Redesigning a nanobody against a bacterial N-acetyltransferase

The target was a bacterial N-acetyltransferase. Its site combined a largely hydrophobic helix, the loop leading into it and parts of nearby strands.

Target sequence: MNTTLHPIQEDDREPLISIFNHYIENSMAAYLEQPLPLAYFDVLMKLCEGYPAYVAKDEAGSVAGFGILRPFHPAPAFSATAEITYFLHPQATGAGIGKLLLERLVEEGRSRGLKTILASISSANEGSIRFHLKNGFTECGRFLRIGTKQGRSFDVVYCQRFL

Starting nanobody sequence: EVQLVESGGGLVQAGGSLRLSCAASGSISDALLLGWYRQAPGKQRVVVASIYFEDKTDYSNSVKGRFTISRDNAKNTVYLQMNSLKPEDTAVYYCWLLRGLYGEYWGQGTQVTVSS

The two are predicted to dock like this:
């Protein structure tokens, strides 16, 4: 396996949004219920402007996943805190790509002066919770049954990693 | 909470035009995305047009050049001008708004029927 990490570029628009929409439509891993338009790529890039944002590509050059950091809150008091969002192509899971993306984002975040990264995770996504706990995060909060997707309630679990 | 109410749908002959309006109960100026989706009978709901920051717009290939999305922030209204309508454009059209990362709001939909 030969995975490479690249800053997100325009050519990644369609595959990135396709991966995001897969999880919106088919899982509890994303909170939204309806697929997003391709224009959301521009919104996402503006939101994470000045923050690390990467795609993982496989040997064929196909997008295998993406990960971004974004502001936790626009108020200056929170400027050293970011949230992480990452998703892997469904056929690319289990190959260590998530860890590669995470460690790149952590390294770049540290170099830019970030002190804390937060992950907001549905309680229905036990694999993601375990992944974060194995990779330097600790569970720092849990909001019980505050979310609903497709008629099913879930907790929102916050994990954090100090940089 | 934002409520969205569509209007302007109806029956029209192929080649004709319709203008859809979507009135929001609150401000639309800070929405991350505004858009129109449509759902043809037996098919999934798909996006046809979006408008976002700096009034940038995006269109599906099937409507590009024929449909124009616009907005009037003072009236909290989003529009879809539909020209050169085809029978394939027959669908329920839904207004959609994304406020923040998770705040999606939908209208109830308006029927557009294009006769051949």

All structures and outcomes here were predicted by computation, and none was checked by experiment. Residues are numbered sequentially along each chain, without an antibody numbering scheme. Every substitution was made in the nanobody, starting from the best design so far.

The first step was F53E/E104V. In CDR2, F53 lay against target D42 and K46, while E104 in CDR3 touched target L32 and hydrogen-bonded to the backbone of target E33. In terms of predicted binding, the pair was a large setback. Both new side chains only grazed the target and the hydrogen bond disappeared. E53 may also have been repelled by target D42.

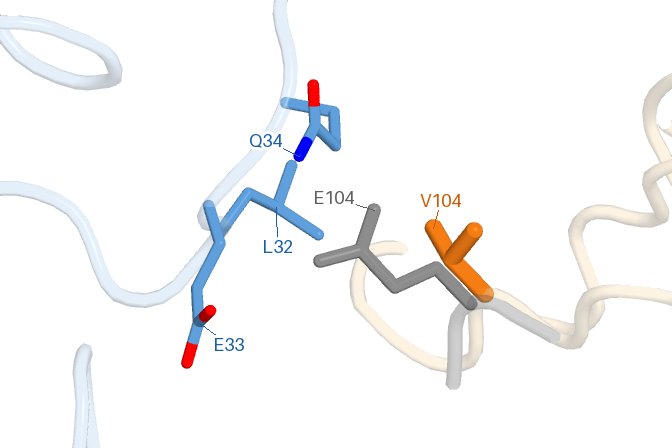
E104V beside target L32, E33 and Q34, with the old side chain gray, the new one orange and target residues blue. Only one of the repeated predictions is pictured each time, with dashes for its possible hydrogen bonds; the discussion ignores those that don't recur across predictions.

Next came S50D/L101F. S50 in CDR2 brushed target P37 and A39, and L101 in CDR3 rested on target L47 and R70. Binding-wise, the variant was predicted to be impaired. Yet D50 sat more closely against its neighbors, and F101 added target L44 and T85, plus a hydrogen bond from its backbone to target Y40. These contacts did not explain the loss, though partly burying the aspartate's charge may have been costly.

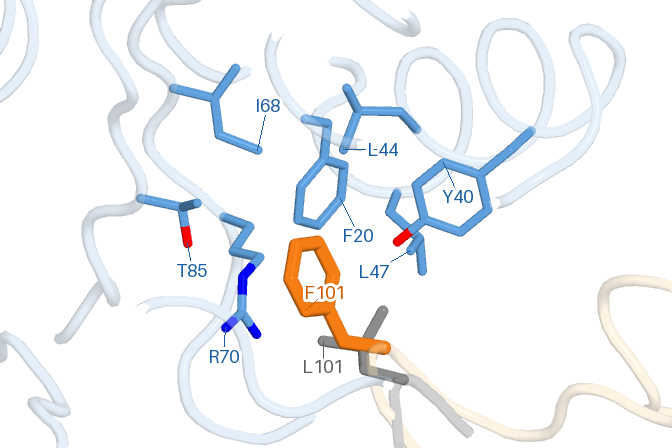
L101F among target F20, Y40, L44, L47, R70 and T85.

Y102D/E104D changed two CDR3 residues. Y102 touched target Y31 and hydrogen-bonded to target R70, while E104 met target L32 and E33. Modelled engagement with the target intensified, and this became the best design so far. The aspartates kept target Y31 and L32 but lost both hydrogen bonds. Elsewhere, nanobody R45 reached target Q34, and the backbone of nanobody L101 bonded to target Y40. The shorter side chains may have let the loop settle better.

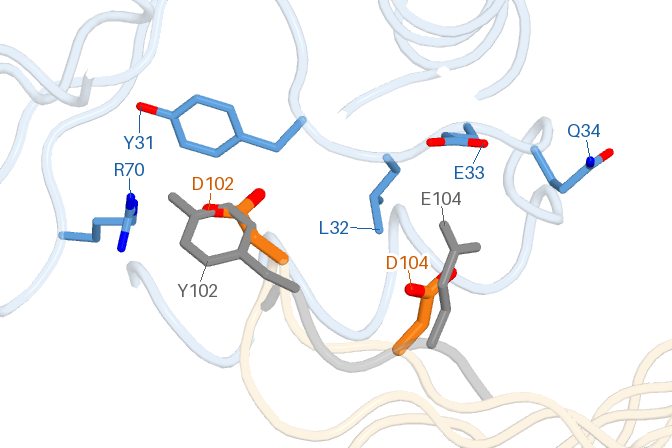
Y102D/E104D with target Y31, L32, E33, Q34 and R70.

F53L/D104G replaced the ring against target D42 and K46 and the aspartate against target L32. Predicted binding fell far below that of the best design so far. L53 kept both partners, but G104 scarcely reached its own, and nanobody L33 and R45 lost target Y40 and Q34, respectively. Glycine may have loosened CDR3, although its effect could not be separated from losing the ring.

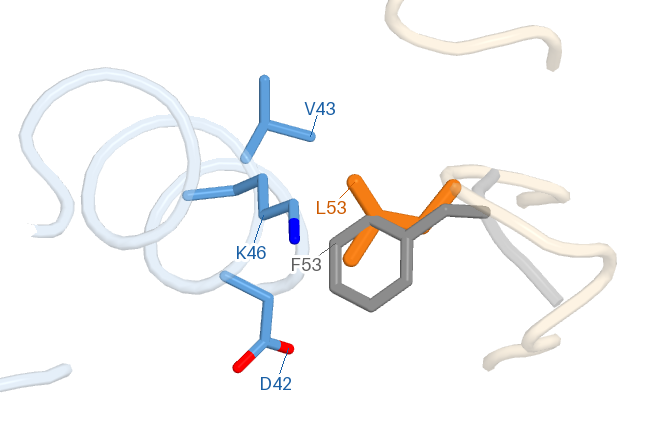
F53L beside target D42, V43 and K46.

The following step was D58E/L101F. D58 in CDR2 skimmed target L38 and A39, and L101 now contacted target Y40, L44, L47 and R70. Computed binding improved, and both substitutions were carried forward. E58 hydrogen-bonded to the backbone of target L38 and A39, plausibly thanks to its extra length. F101 extended to target F20 and T85, apparently filling a hydrophobic pocket. Since L101F had lost alongside S50D, its partner substitution or the surrounding sequence probably mattered.

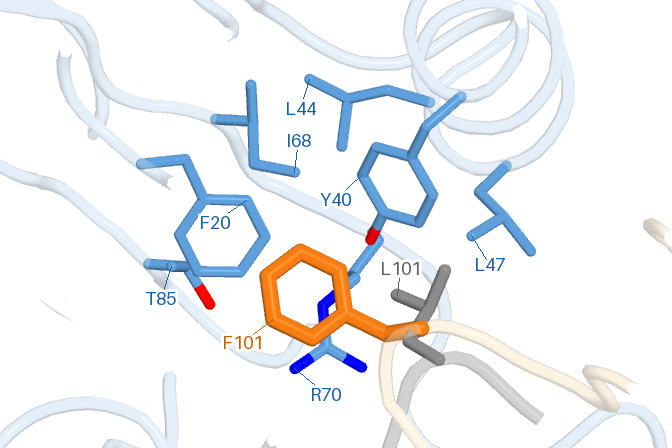
L101F with target F20, Y40, L44, L47, R70 and T85.

In L32V/D104L, the nanobody's L32, in CDR1, had lain on target V43 and L47, and D104 on the target's own L32. The variant's predicted engagement faded sharply. V32 no longer reached target L47, and although L104 kept its contact, nanobody E58 lost target L38 and nanobody W96 lost target L36. Valine may have been too short, or leucine a poor replacement for an acidic residue.

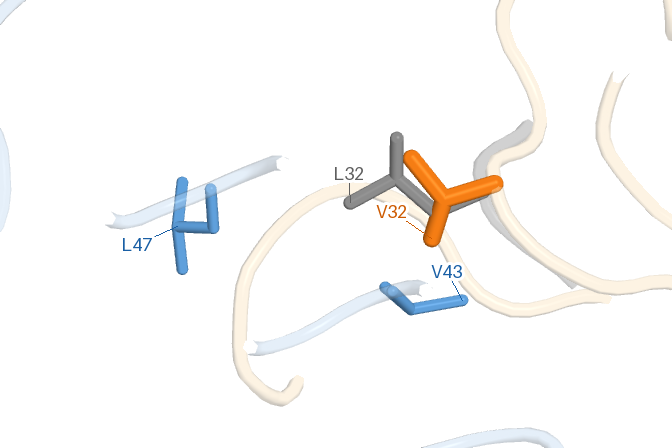
L32V beside target V43 and L47.

W96F/G100F altered CDR3, where W96 covered target L36 and P37 and G100 just grazed target L47. For binding, this was computed to be a large step backward. F96 retained only a faint touch on target L36, and F100 found no stable partner. The smaller ring at 96 probably could not span the surface that tryptophan had covered.

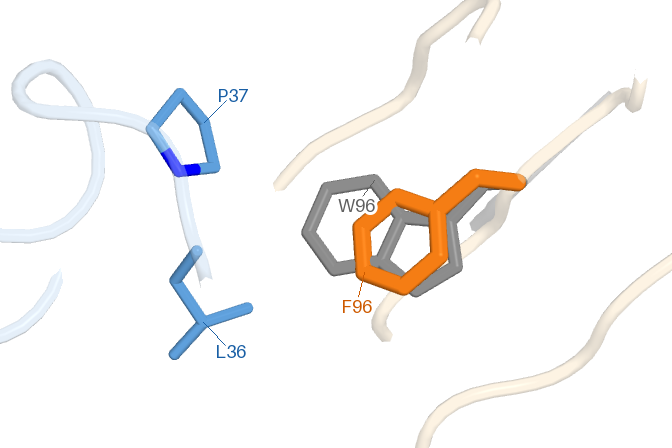
W96F next to target L36 and P37.

Then came L33F/W96I. L33 in CDR1 sat against target Y40 and V43, and W96 against target L36 and P37. Binding-wise, the variant was predicted to be severely impaired. F33 traded target V43 for P37, I96 touched only target Q34, and nanobody E58 lost target L38. New hydrogen bonds appeared elsewhere, but they apparently could not offset the altered hydrophobic fit.

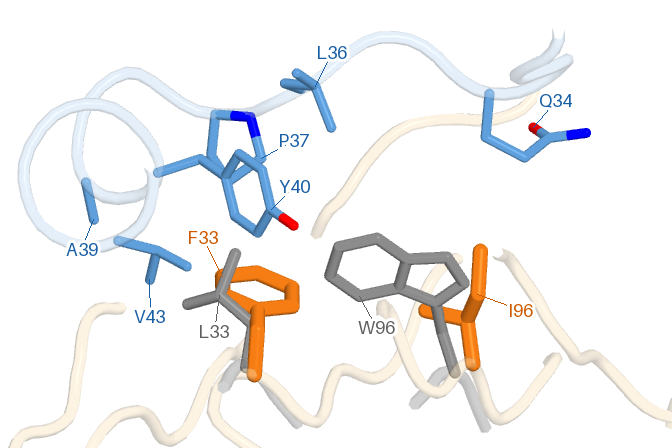
L33F/W96I with target Q34, L36, P37, Y40 and V43.

Y52L/G103D followed. Y52 in CDR2 touched target A39 and hydrogen-bonded to target D42, whereas G103 in CDR3 had no lasting contact. Engagement was predicted to strengthen, making this the best design so far. L52 kept both neighbors without the hydrogen bond, and D103 still had no steady partner. Nanobody L32 gained target K46, and nanobody L98 gained target V43. The substituted residues' own contacts did not explain the gain, which may have come from closer seating on the helix.

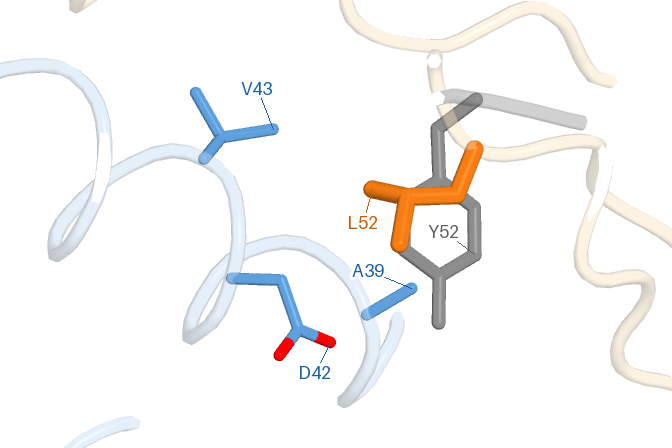
Y52L beside target A39, D42 and V43.

L33T/L52N exchanged two leucines, the first lying on target A39, Y40 and V43 and the second on target A39 and D42. In terms of modelled binding, this was a step back from the best design so far. T33 only brushed target V43, and N52 only brushed target D42. These small polar side chains probably gave up useful hydrophobic packing.

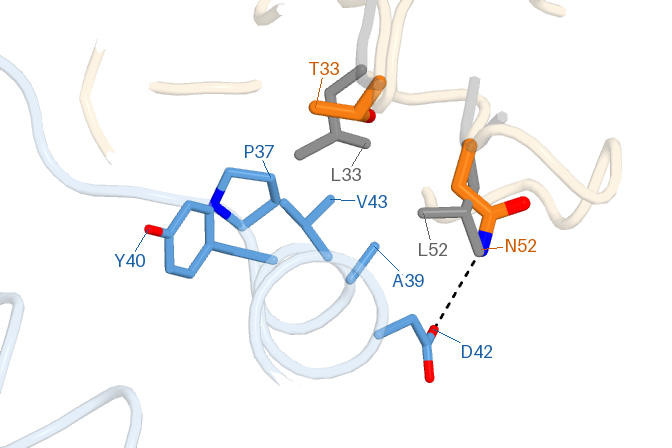
L33T/L52N with target A39, Y40, D42 and V43.

In L33W/F101Y, L33 began with those same helix contacts, and F101 sat among target F20, L44, L47, R70 and T85. Predicted binding was greatly weakened. W33 added target P37, while Y101 lost target L47. Nanobody Y37 and E58 lost their hydrogen bonds to the target backbone, and E58 ended up near the like charge of target D42. Extra bulk at either position may have displaced the nanobody.

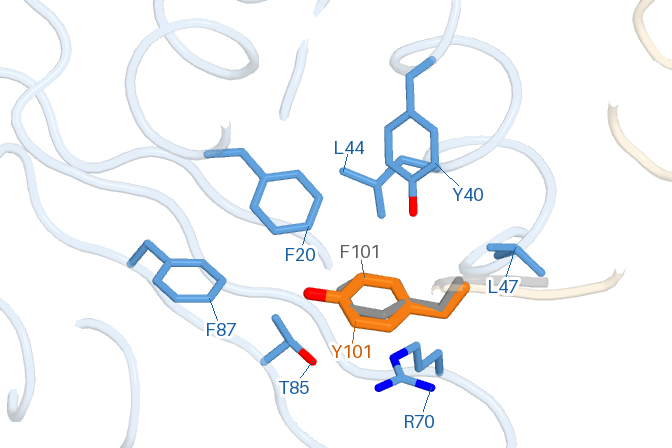
F101Y among target F20, L44, L47, R70, T85 and F87.

E58G/F101V changed the glutamate bonded to the backbone of target A39, along with the same pocket phenylalanine. The variant's computed engagement declined. G58 made no lasting contact, and V101 kept its backbone bond to target Y40 but lost target F20, L44 and T85. Both replacements were probably too short to do their predecessors' work.

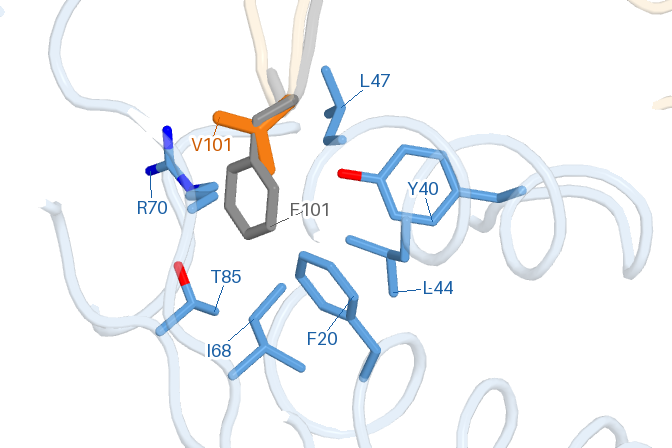
F101V among target F20, Y40, L44, L47, R70 and T85.

The next step was L33Y/D102F, with L33 on target A39, Y40 and V43 and D102 on target Y31 and L32. In predicted binding, it was a large loss. F102 added target F20 and A30, but Y33 gave up target A39 and Y40 for P37, which nanobody W96 no longer touched. A ring at 33 may have crowded its neighbors, outweighing any benefit at 102.

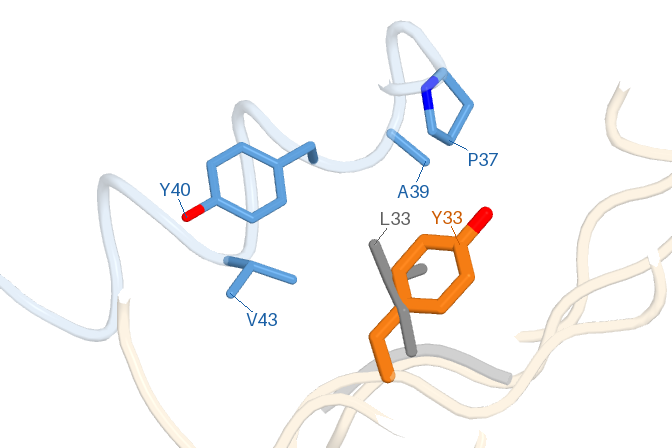
L33Y beside target P37, A39, Y40 and V43.

F53K/W96I replaced the aromatic residues lying on target D42 and K46 and on target L36 and P37. Binding-wise, the modelled variant was impaired. Neither new side chain held a steady contact. Nanobody K56 formed a salt bridge with target D42, apparently too little to compensate for the lost packing.

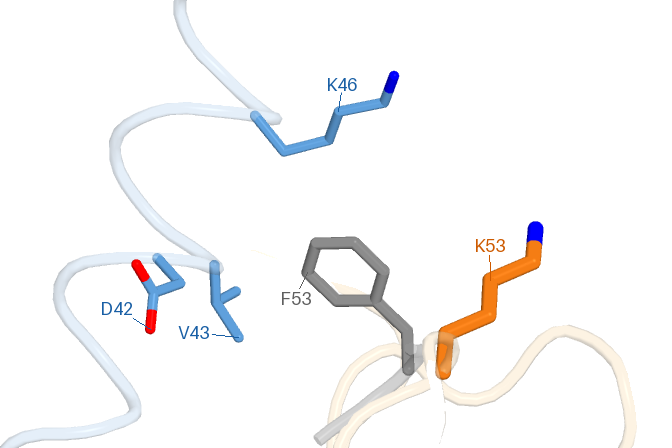
F53K beside target D42, V43 and K46.

L33Y/G100L changed the leucine on target A39, Y40 and V43 and the glycine that skimmed target L47. Predicted engagement dropped steeply. The variant could not be placed reliably on the target, so no contacts were available to explain the result.

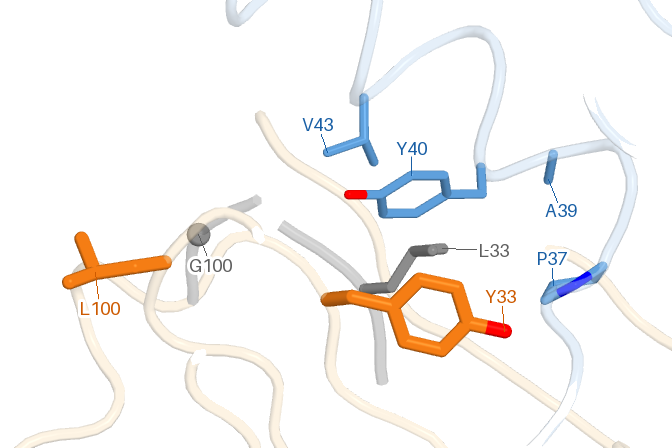
L33Y/G100L with target P37, A39, Y40 and V43.

The best design overall carried Y52L/D58E/L101F/Y102D/G103D/E104D. It was predicted to bind far better than the starting nanobody, with a confidently modelled interface.

Final sequence: EVQLVESGGGLVQAGGSLRLSCAASGSISDALLLGWYRQAPGKQRVVVASILFEDKTEYSNSVKGRFTISRDNAKNTVYLQMNSLKPEDTAVYYCWLLRGFDDDYWGQGTQVTVSS

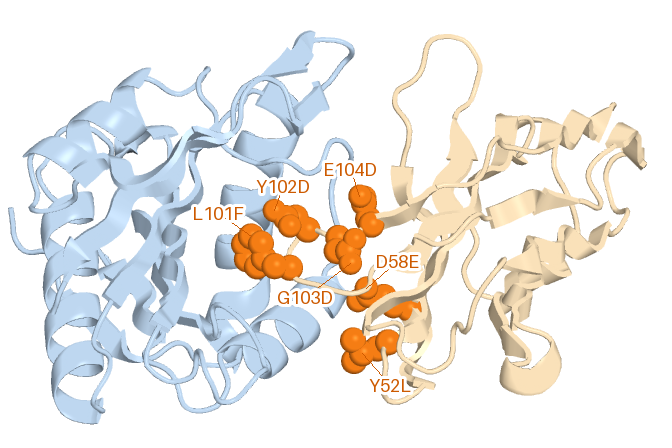
The final complex, with the target pale blue, the nanobody pale orange and side chains that differ from the start as orange spheres.

For this target, the predictions favored a closely fitted hydrophobic face: nanobody leucines at 32, 33, 52 and 98 and phenylalanine at 53 along the helix, tryptophan at 96 over target L36 and P37, and phenylalanine at 101 toward target F20, L44 and T85. Around that face, they favored glutamate at 58, long enough to reach the target backbone, and aspartates at 102 to 104. Because substitutions came in pairs, each individual preference remained an inference. The predictions argued against aromatic or small polar residues at 33, charges at 53, smaller residues at 96, bulk at 100, tyrosine or valine at 101, and glycine or hydrophobic residues at 104.